User: What chemical problem does this site on the cupin domain-containing protein from Kistimonas pose for a nanobody?

Advisor: It is mostly β-strand, with hydrophobic side chains lying among charged ones. A binder must cover the former without burying the latter unpaired. Every structure and outcome here is computed, and none is measured.

User: The target is: MNYKVTIEKNTRIPYTDLLAFADNGIASSTLLKTDTAEVCVMTLDEGEEISEHAVPKEVLIQVFEGRIAFTIDGEILDIRPGEIVRMAPQAPHSLRALEPSRMMLSLLSV

The starting nanobody, our first template, is: QVQLQESGGGLVQAGGSLRLSCAASGRTDSIAFMAWFRQTPGKEREFVAAIFLDVGITLYADSVKGRLTISRGNAKNTVSLQMNVLKPDDTAVYYCAAKLEDSKPGEYYWGQGTQVTVSS

A model of the two together, with the target as the first chain:
């Protein structure tokens, strides 16, 4: 019974309202969490980096604004607004924002 | 339609330094980033460092942070890899790579490689 929702139901929400940029940093907020899924939004200022790690879940990432370089399984992907990327369970990955960036992550148990 | 030429490899004692260089020619106006990879016999190529030429932002593999530095070279469409405090484990063929903005995942232009050998 792990259930958490932070966004208002039945309401159109501009993605810029979901989470403000942290000054020279990284911010994150959980939008929805269930037993099998977690959806969160992140903001990264230019040059901010998340070091290599892996998770035991399918991950979909949607970039809303900015430009993010993802390193996934040794491959570097330059992801822009309107694009998505999928990471398989246990895929090693890191990322660095090339511009101030906003993205949504959906983590799903398989 | 991009050609890459590496230089600067060689033999060096542990703790020493080398500077590798790579120049791109041909259709270079759409290069998104240039990178260095390395490979030891029997292993897959591993990422070392990359630089996005338009914004100057760099990426590094965790294993090389603080010791290896990628930067733009003195000439246009040239990148260099400054390699400091070299260890025997850094022995490998180092490949320059370029990725175009429209290329698919895994699509790189590759140089021929330059050998770096670090003796103990």
């Amino acid at each position: 019974m792990n259930y958490k929702v932070t966004i208002e139901k039945n309401t159109r929400i501009p993605y810029t309202d979901l989470l403000a940029f942290a000054d020279n940093g990284i911010a994150s907020s959980t939008l929805l969490k269930t037993d099998t899924a977690e959806v969160c939004v992140m903001t990264l200022d230019e040059g901010e980096e998340i070091s290599e790690h892996a998770v035991p879940k399918e991950v979909l990432i949607q970039v809303f604004e900015g430009r993010i370089a993802f390193t996934i399984d040794g491959e570097i992907l330059d992801i822009r607004p309107g694009e998505i990327v999928r990471m398989a369970p246990q895929a090693p990955h890191s990322l660095r924002a090339l511009e101030p960036s906003r993205m949504m992550l959906s983590l799903l148990s398989v | 339609q991009v050609q890459l030429q590496e230089s600067g490899g060689g033999l060096v004692q542990a703790g020493g330094s080398l500077r590798l260089s790579c120049a791109a020619s041909g259709r270079t106006d759409s290069i998104a980033f240039m990178a260095w990879f390395r490979q030891t016999p029997g292993k897959e190529r591993e990422f070392v460092a990359a630089i996005f030429l338009d914004v100057g932002i760099t990426l590094y593999a965790d294993s090389v942070k603080g010791r290896l530095t990628i930067s733009r070279g003195n000439a246009k469409n040239t990148v260099s890899l400054q390699m400091n405090v070299l260890k025997p484990d850094d022995t490998a063929v180092y490949y320059c790579a370029a990725k175009l903005e429209d290329s698919k995942p895994g699509e790189y232009y590759w140089g021929q490689g330059t050998q770096v050998t670090v003796s103990s």

I number each chain sequentially, without an antibody scheme. Substitutions are always in the nanobody, and the residues they contact are the target's. What about Phe52 to Arg with Gly106 to Asp?

Advisor: Phe52, in CDR2, rests on the target's Ala69, Asp78 and Leu98, while Gly106, in CDR3, makes a backbone hydrogen bond to Glu75. Predicted binding is weaker, with no reliable pose. Arginine may suit the partly hydrophobic patch poorly, or aspartate may repel Glu75.

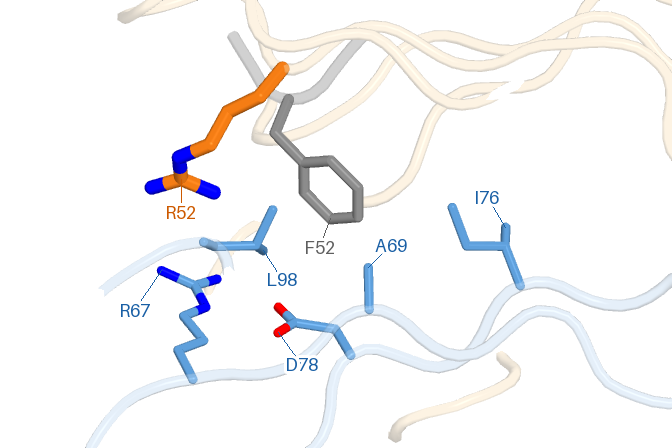
Phe52 to Arg near Ala69, Asp78 and Leu98, with the old side chain gray, the new orange and target residues blue. Only one of the repeated predictions is pictured each time, with dashes for its possible hydrogen bonds; only those that persist from model to model count as bonds in the text.

User: And Phe52 to Leu, again with Gly106 to Asp?

Advisor: From those same starting contacts, predicted binding again weakens and placement is uncertain. The shared aspartate could be responsible, as could losing the ring.

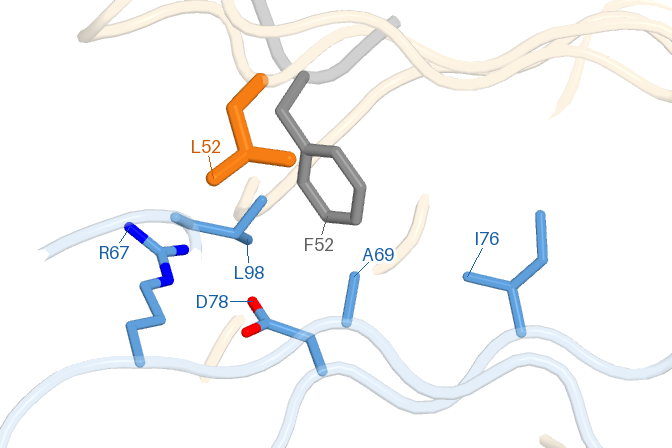
Phe52 to Leu near Ala69, Asp78 and Leu98.

User: In CDR2, Asp54 forms a salt bridge with Arg67, and Leu59 lies against Ala69, Ile76 and Arg96. What if both become Trp?

Advisor: This mutant has weaker predicted binding and no dependable pose. It gives up a charge pair and may crowd the strands.

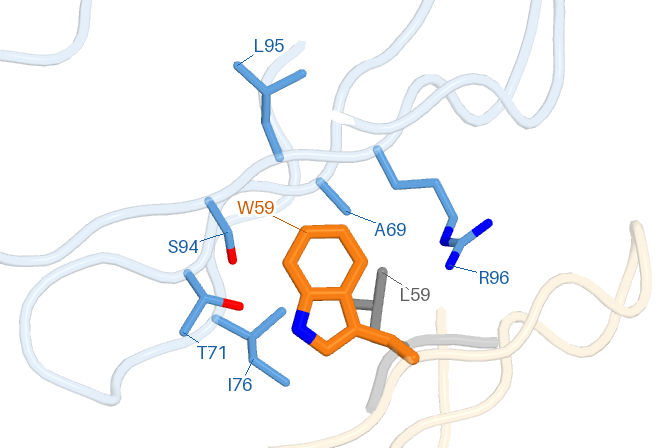
Leu59 to Trp near Ala69, Ile76 and Arg96.

User: In CDR3, Lys99 grazes Glu75 and Tyr108 grazes Ile76. What about Lys99 to Arg with Tyr108 to His?

Advisor: Predicted binding is about unchanged, so the template stays. Arg99 only brushes Ile76 and Asp78, and His108 makes no lasting contact, so little seems gained or lost.

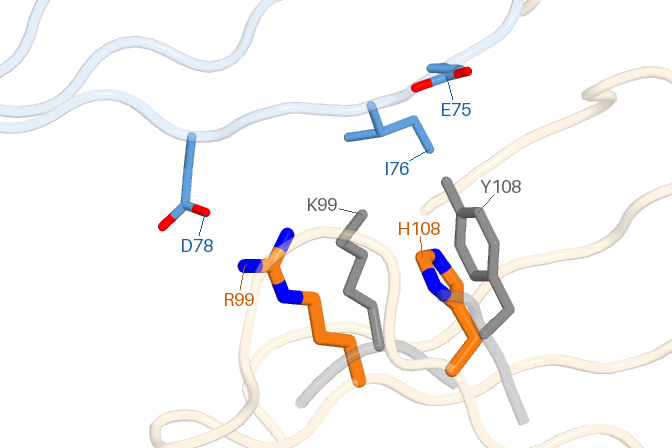
Lys99 to Arg and Tyr108 to His near Glu75, Ile76 and Asp78.

User: Phe33 in CDR1 packs against Ile76, which Ala50 in CDR2 hardly reaches. How do Phe33 to Trp and Ala50 to Val fare?

Advisor: Predicted binding is stronger, and this becomes the template. Both new side chains press on Ile76, as does the nanobody's Phe37, although Leu59 loses that contact. The nanobody's Val55 also gains Leu98. Fuller burial of hydrophobic surface probably helps, but neither substitution is tested alone.

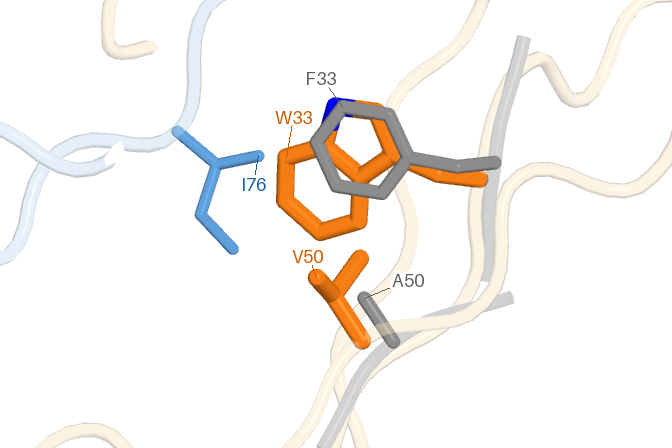
Phe33 to Trp and Ala50 to Val beside Ile76.

User: Phe52 now also touches Ile76, and Thr58 in CDR2 makes a backbone hydrogen bond to Arg96. What about Phe52 to Leu with Thr58 to Ser?

Advisor: Predicted binding is much weaker, and no pose is trustworthy. Serine could keep a backbone bond, so the missing ring is the likelier cause.

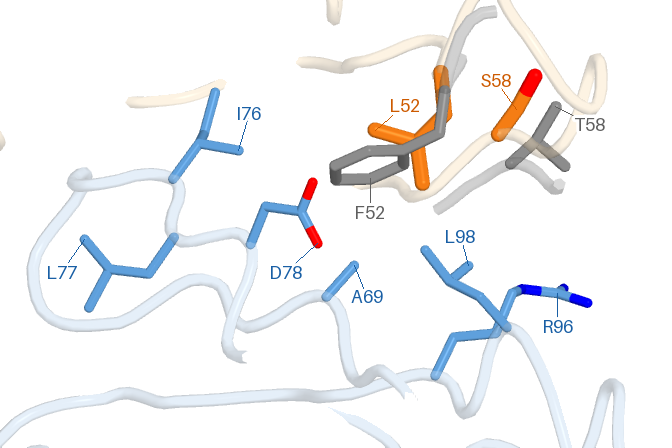
Phe52 to Leu and Thr58 to Ser near Ile76, Arg96 and Leu98.

User: Asp54 pairs with Arg67, Val55 covers Leu98, and Gly106 skims Glu75. Suppose Asp54 and Val55 both go to Leu, and Gly106 to Pro?

Advisor: Far weaker binding is predicted, without a settled pose. Leucine cannot pair with arginine, and proline may distort CDR3, but these effects cannot be separated.

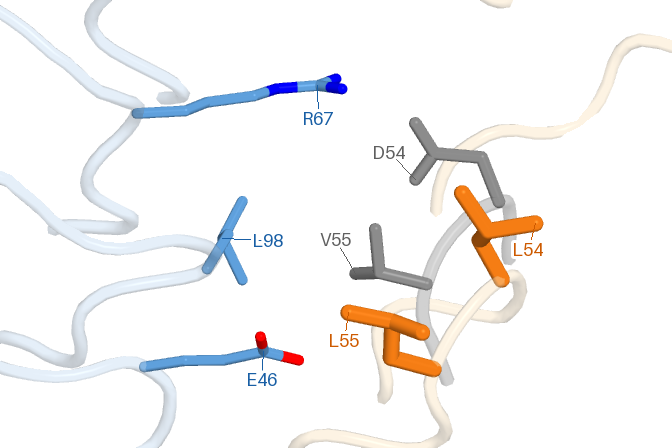
Asp54 to Leu and Val55 to Leu near Glu46, Arg67 and Leu98.

User: Trp33 sits on Ile76, and Tyr108 now hydrogen-bonds to Glu75 and the Ile76 backbone. What about Trp33 to Ala with Tyr108 to Asp?

Advisor: The mutant's predicted binding is much weaker, its position unresolved. Alanine probably uncovers Ile76, while aspartate brings negative charge toward Glu75.

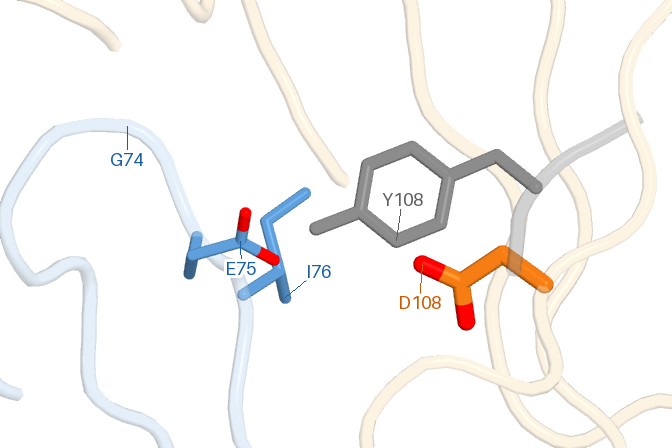
Tyr108 to Asp near Gly74, Glu75 and Ile76.

User: In CDR2, Ile57 contacts Glu46, Arg96 and Leu98, and Leu59 contacts Glu49, Ala69 and Arg96. What do Ile57 to Phe and Leu59 to Trp do?

Advisor: They make predicted binding far weaker, leaving no convincing pose. The rings may be too bulky for this stretch.

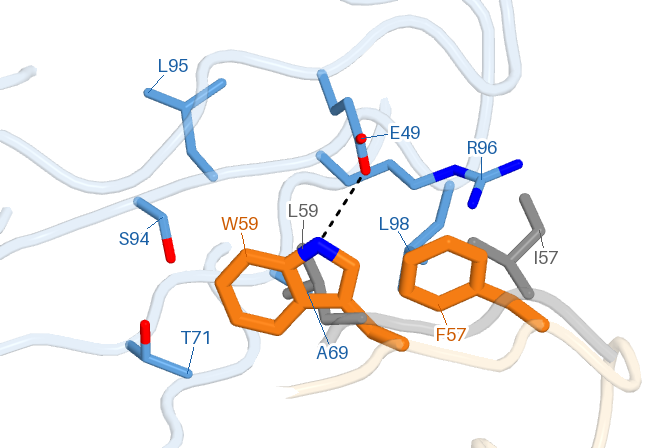
Ile57 to Phe and Leu59 to Trp near Ala69, Arg96 and Leu98.

User: From those same contacts, and with Val55 on Leu98, what about Val55 to Tyr, Ile57 to Asp and Leu59 to Lys?

Advisor: Predicted binding is weaker. Asp57 forms a salt bridge with Arg67, and Lys59 hydrogen-bonds to Thr71 and Ser94, but Tyr55 leaves Leu98 and scarcely reaches Arg67. The new polar contacts may not repay the lost packing and the cost of shedding water.

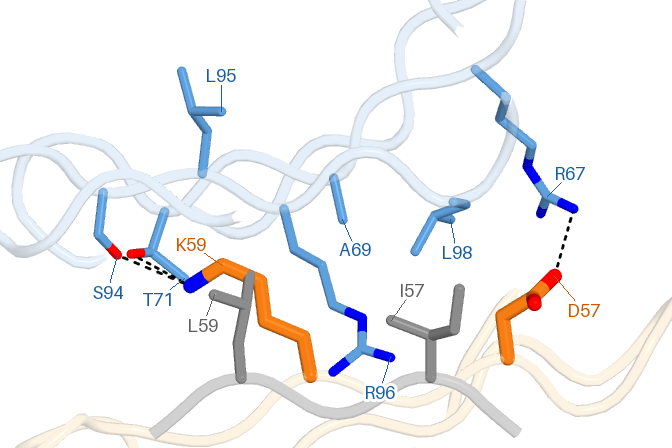
Ile57 to Asp and Leu59 to Lys near Arg67, Thr71 and Ser94.

User: What about Asp54 to Tyr, at the Arg67 salt bridge, with Leu59 to Val, over Ala69 and Arg96?

Advisor: Much weaker predicted binding results, with no clear placement. The charge pair is again removed, and valine may be too short to reach its neighbours.

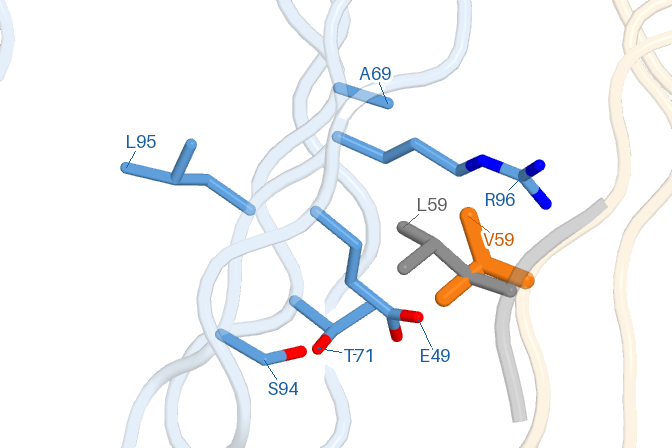
Leu59 to Val near Glu49, Ala69 and Arg96.

User: Ala32 in CDR1 has no steady contact, and Thr58 bonds to Arg96 through the backbone. How about Ala32 to Asn with Thr58 to Ser?

Advisor: Predicted binding is much stronger, making this the template. Asn32 hydrogen-bonds to Asp78, and Ser58 keeps the backbone bond. The added bond is a plausible reason, though serine may contribute too.

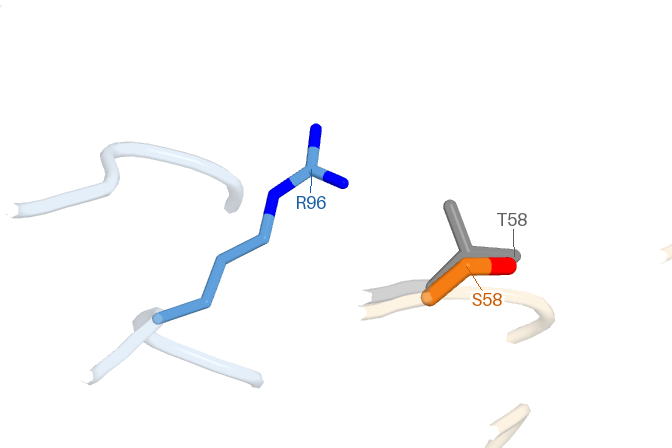
Thr58 to Ser beside Arg96.

User: Phe52 covers Ala69, Ile76, Asp78 and Leu98. Glu101 in CDR3 pairs with Arg80 but lies near the like-charged Asp78. What about Phe52 to Trp with Glu101 to Tyr?

Advisor: Predicted binding holds about level, and the template stays. Trp52 covers the same patch, Asn32 gains a hydrogen bond to Arg67, and Tyr101 just brushes Arg67 and Arg80. Losing both an attraction and a repulsion may roughly cancel.

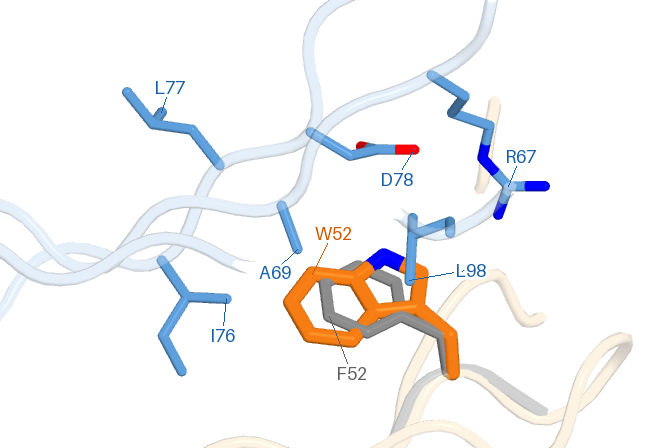
Phe52 to Trp near Ala69, Ile76, Asp78 and Leu98.

User: Ser58 bonds to Arg96, Glu101 pairs with Arg80, and Gly106 skims Glu75. And Ser58 to Asn, Glu101 to Tyr and Gly106 to Glu?

Advisor: Here predicted binding is weaker. Asn58 adds a hydrogen bond to Arg96, but Tyr101 hardly meets Arg80, and Glu106 has no stable contact. Repulsion from Glu75 is possible, though the contacts do not settle it.

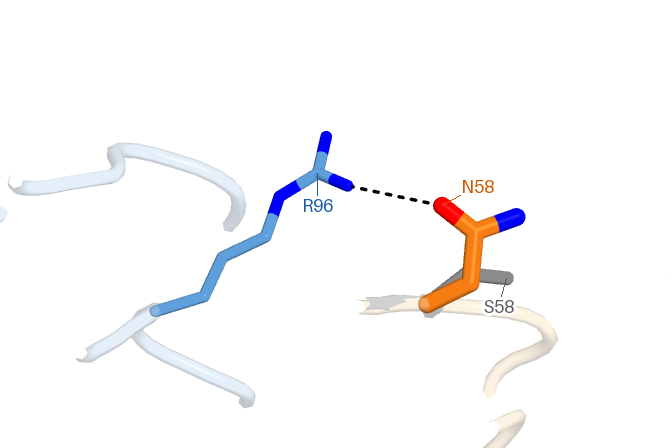
Ser58 to Asn beside Arg96.

User: Asn32 bonds to Asp78, Val50 touches Ile76, and Phe52 spans Ile76 to Leu98. What if Asn32 and Val50 both go to Arg, and Phe52 to Ile?

Advisor: Predicted binding becomes far weaker, and no pose is credible. Arg50 would put a charge in the hydrophobic cluster, and the ring at 52 is gone; either could be costly.

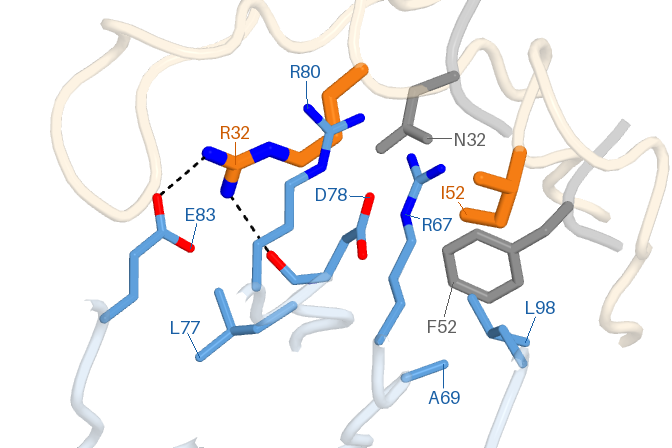
Asn32 to Arg and Phe52 to Ile near Arg67, Asp78 and Leu98.

User: Phe52 covers that patch, Glu101 pairs with Arg80, and Lys99 touches nothing steadily. What about Phe52 to Trp, Lys99 to Gly and Glu101 to Tyr?

Advisor: Stronger binding is predicted, and this mutant becomes the template. Trp52 adds a hydrogen bond to Asp78, Tyr101 packs against Arg80 and bonds to Glu83, and the nanobody's Pro105 meets Glu75. Only Gly99 distinguishes this from the earlier Trp52 and Tyr101 mutant. It makes no steady contact, so it probably helps indirectly, perhaps by letting CDR3 settle.

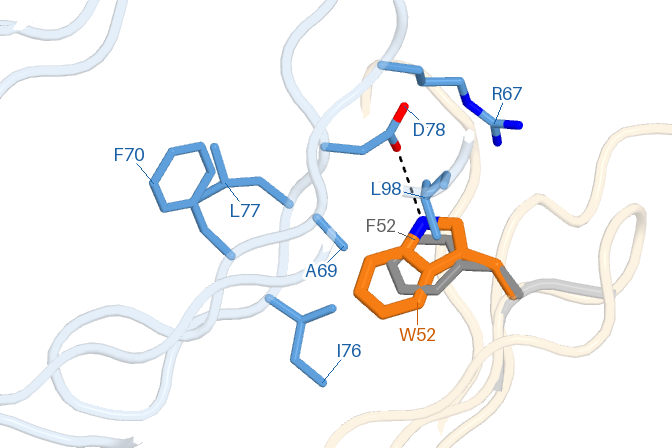
Phe52 to Trp near Ile76, Asp78 and Leu98.

User: Val50 touches Ile76, and Leu59 now lies on Glu49, Ala69, Phe70, Thr71, Leu95 and Arg96. What about Val50 to Phe with Leu59 to Asn?

Advisor: Predicted binding turns out much weaker, with no secure pose. Phenylalanine may overfill the space, and asparagine replaces broad nonpolar packing with a polar amide.

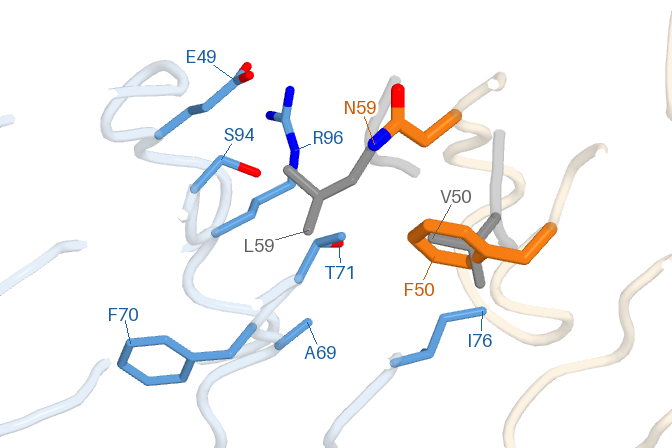
Val50 to Phe and Leu59 to Asn near Ala69, Ile76 and Arg96.

User: Which design is best overall?

Advisor: The one carrying Asn32, Trp33, Val50, Trp52, Ser58, Gly99 and Tyr101. Its modelled interface is confident, and its predicted binding is much stronger than the start's: QVQLQESGGGLVQAGGSLRLSCAASGRTDSINWMAWFRQTPGKEREFVAVIWLDVGISLYADSVKGRLTISRGNAKNTVSLQMNVLKPDDTAVYYCAAGLYDSKPGEYYWGQGTQVTVSS

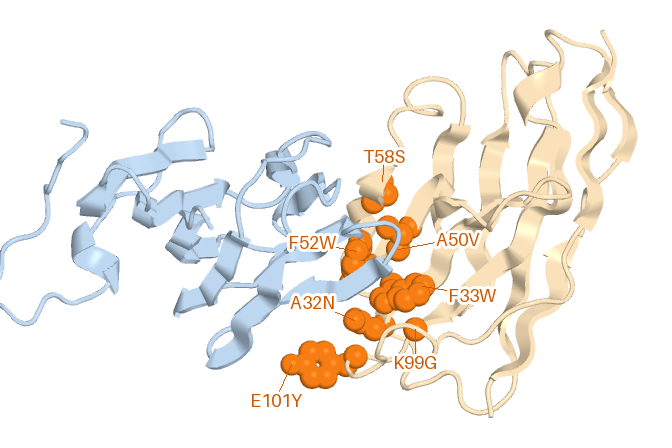
The final complex, with the target pale blue, the nanobody pale orange and side chains that differ from the start as orange spheres.

User: What does this target want from a binder?

Advisor: The predictions favor a hydrophobic cluster around the target's Ile76, built from the nanobody's Trp33, Val50, framework Phe37 and Phe47, and an aromatic ring at 52. They also favor aliphatic side chains at 55, 57 and 59 across Leu98, Arg96 and Ala69, with Ser58 keeping its backbone bond.

Around that core, they favor polar partners: Asp54 for Arg67, Asn32 for Asp78 and Arg67, Tyr108 for Glu75, and Tyr101 for Arg80 and Glu83 when accompanied by Gly99.

They disfavor mutants that lose the ring at 52, replace Asp54 or Leu59, enlarge Val50, or put an acid at 106 near Glu75. Those substitutions always come with others, so each warning is an inference.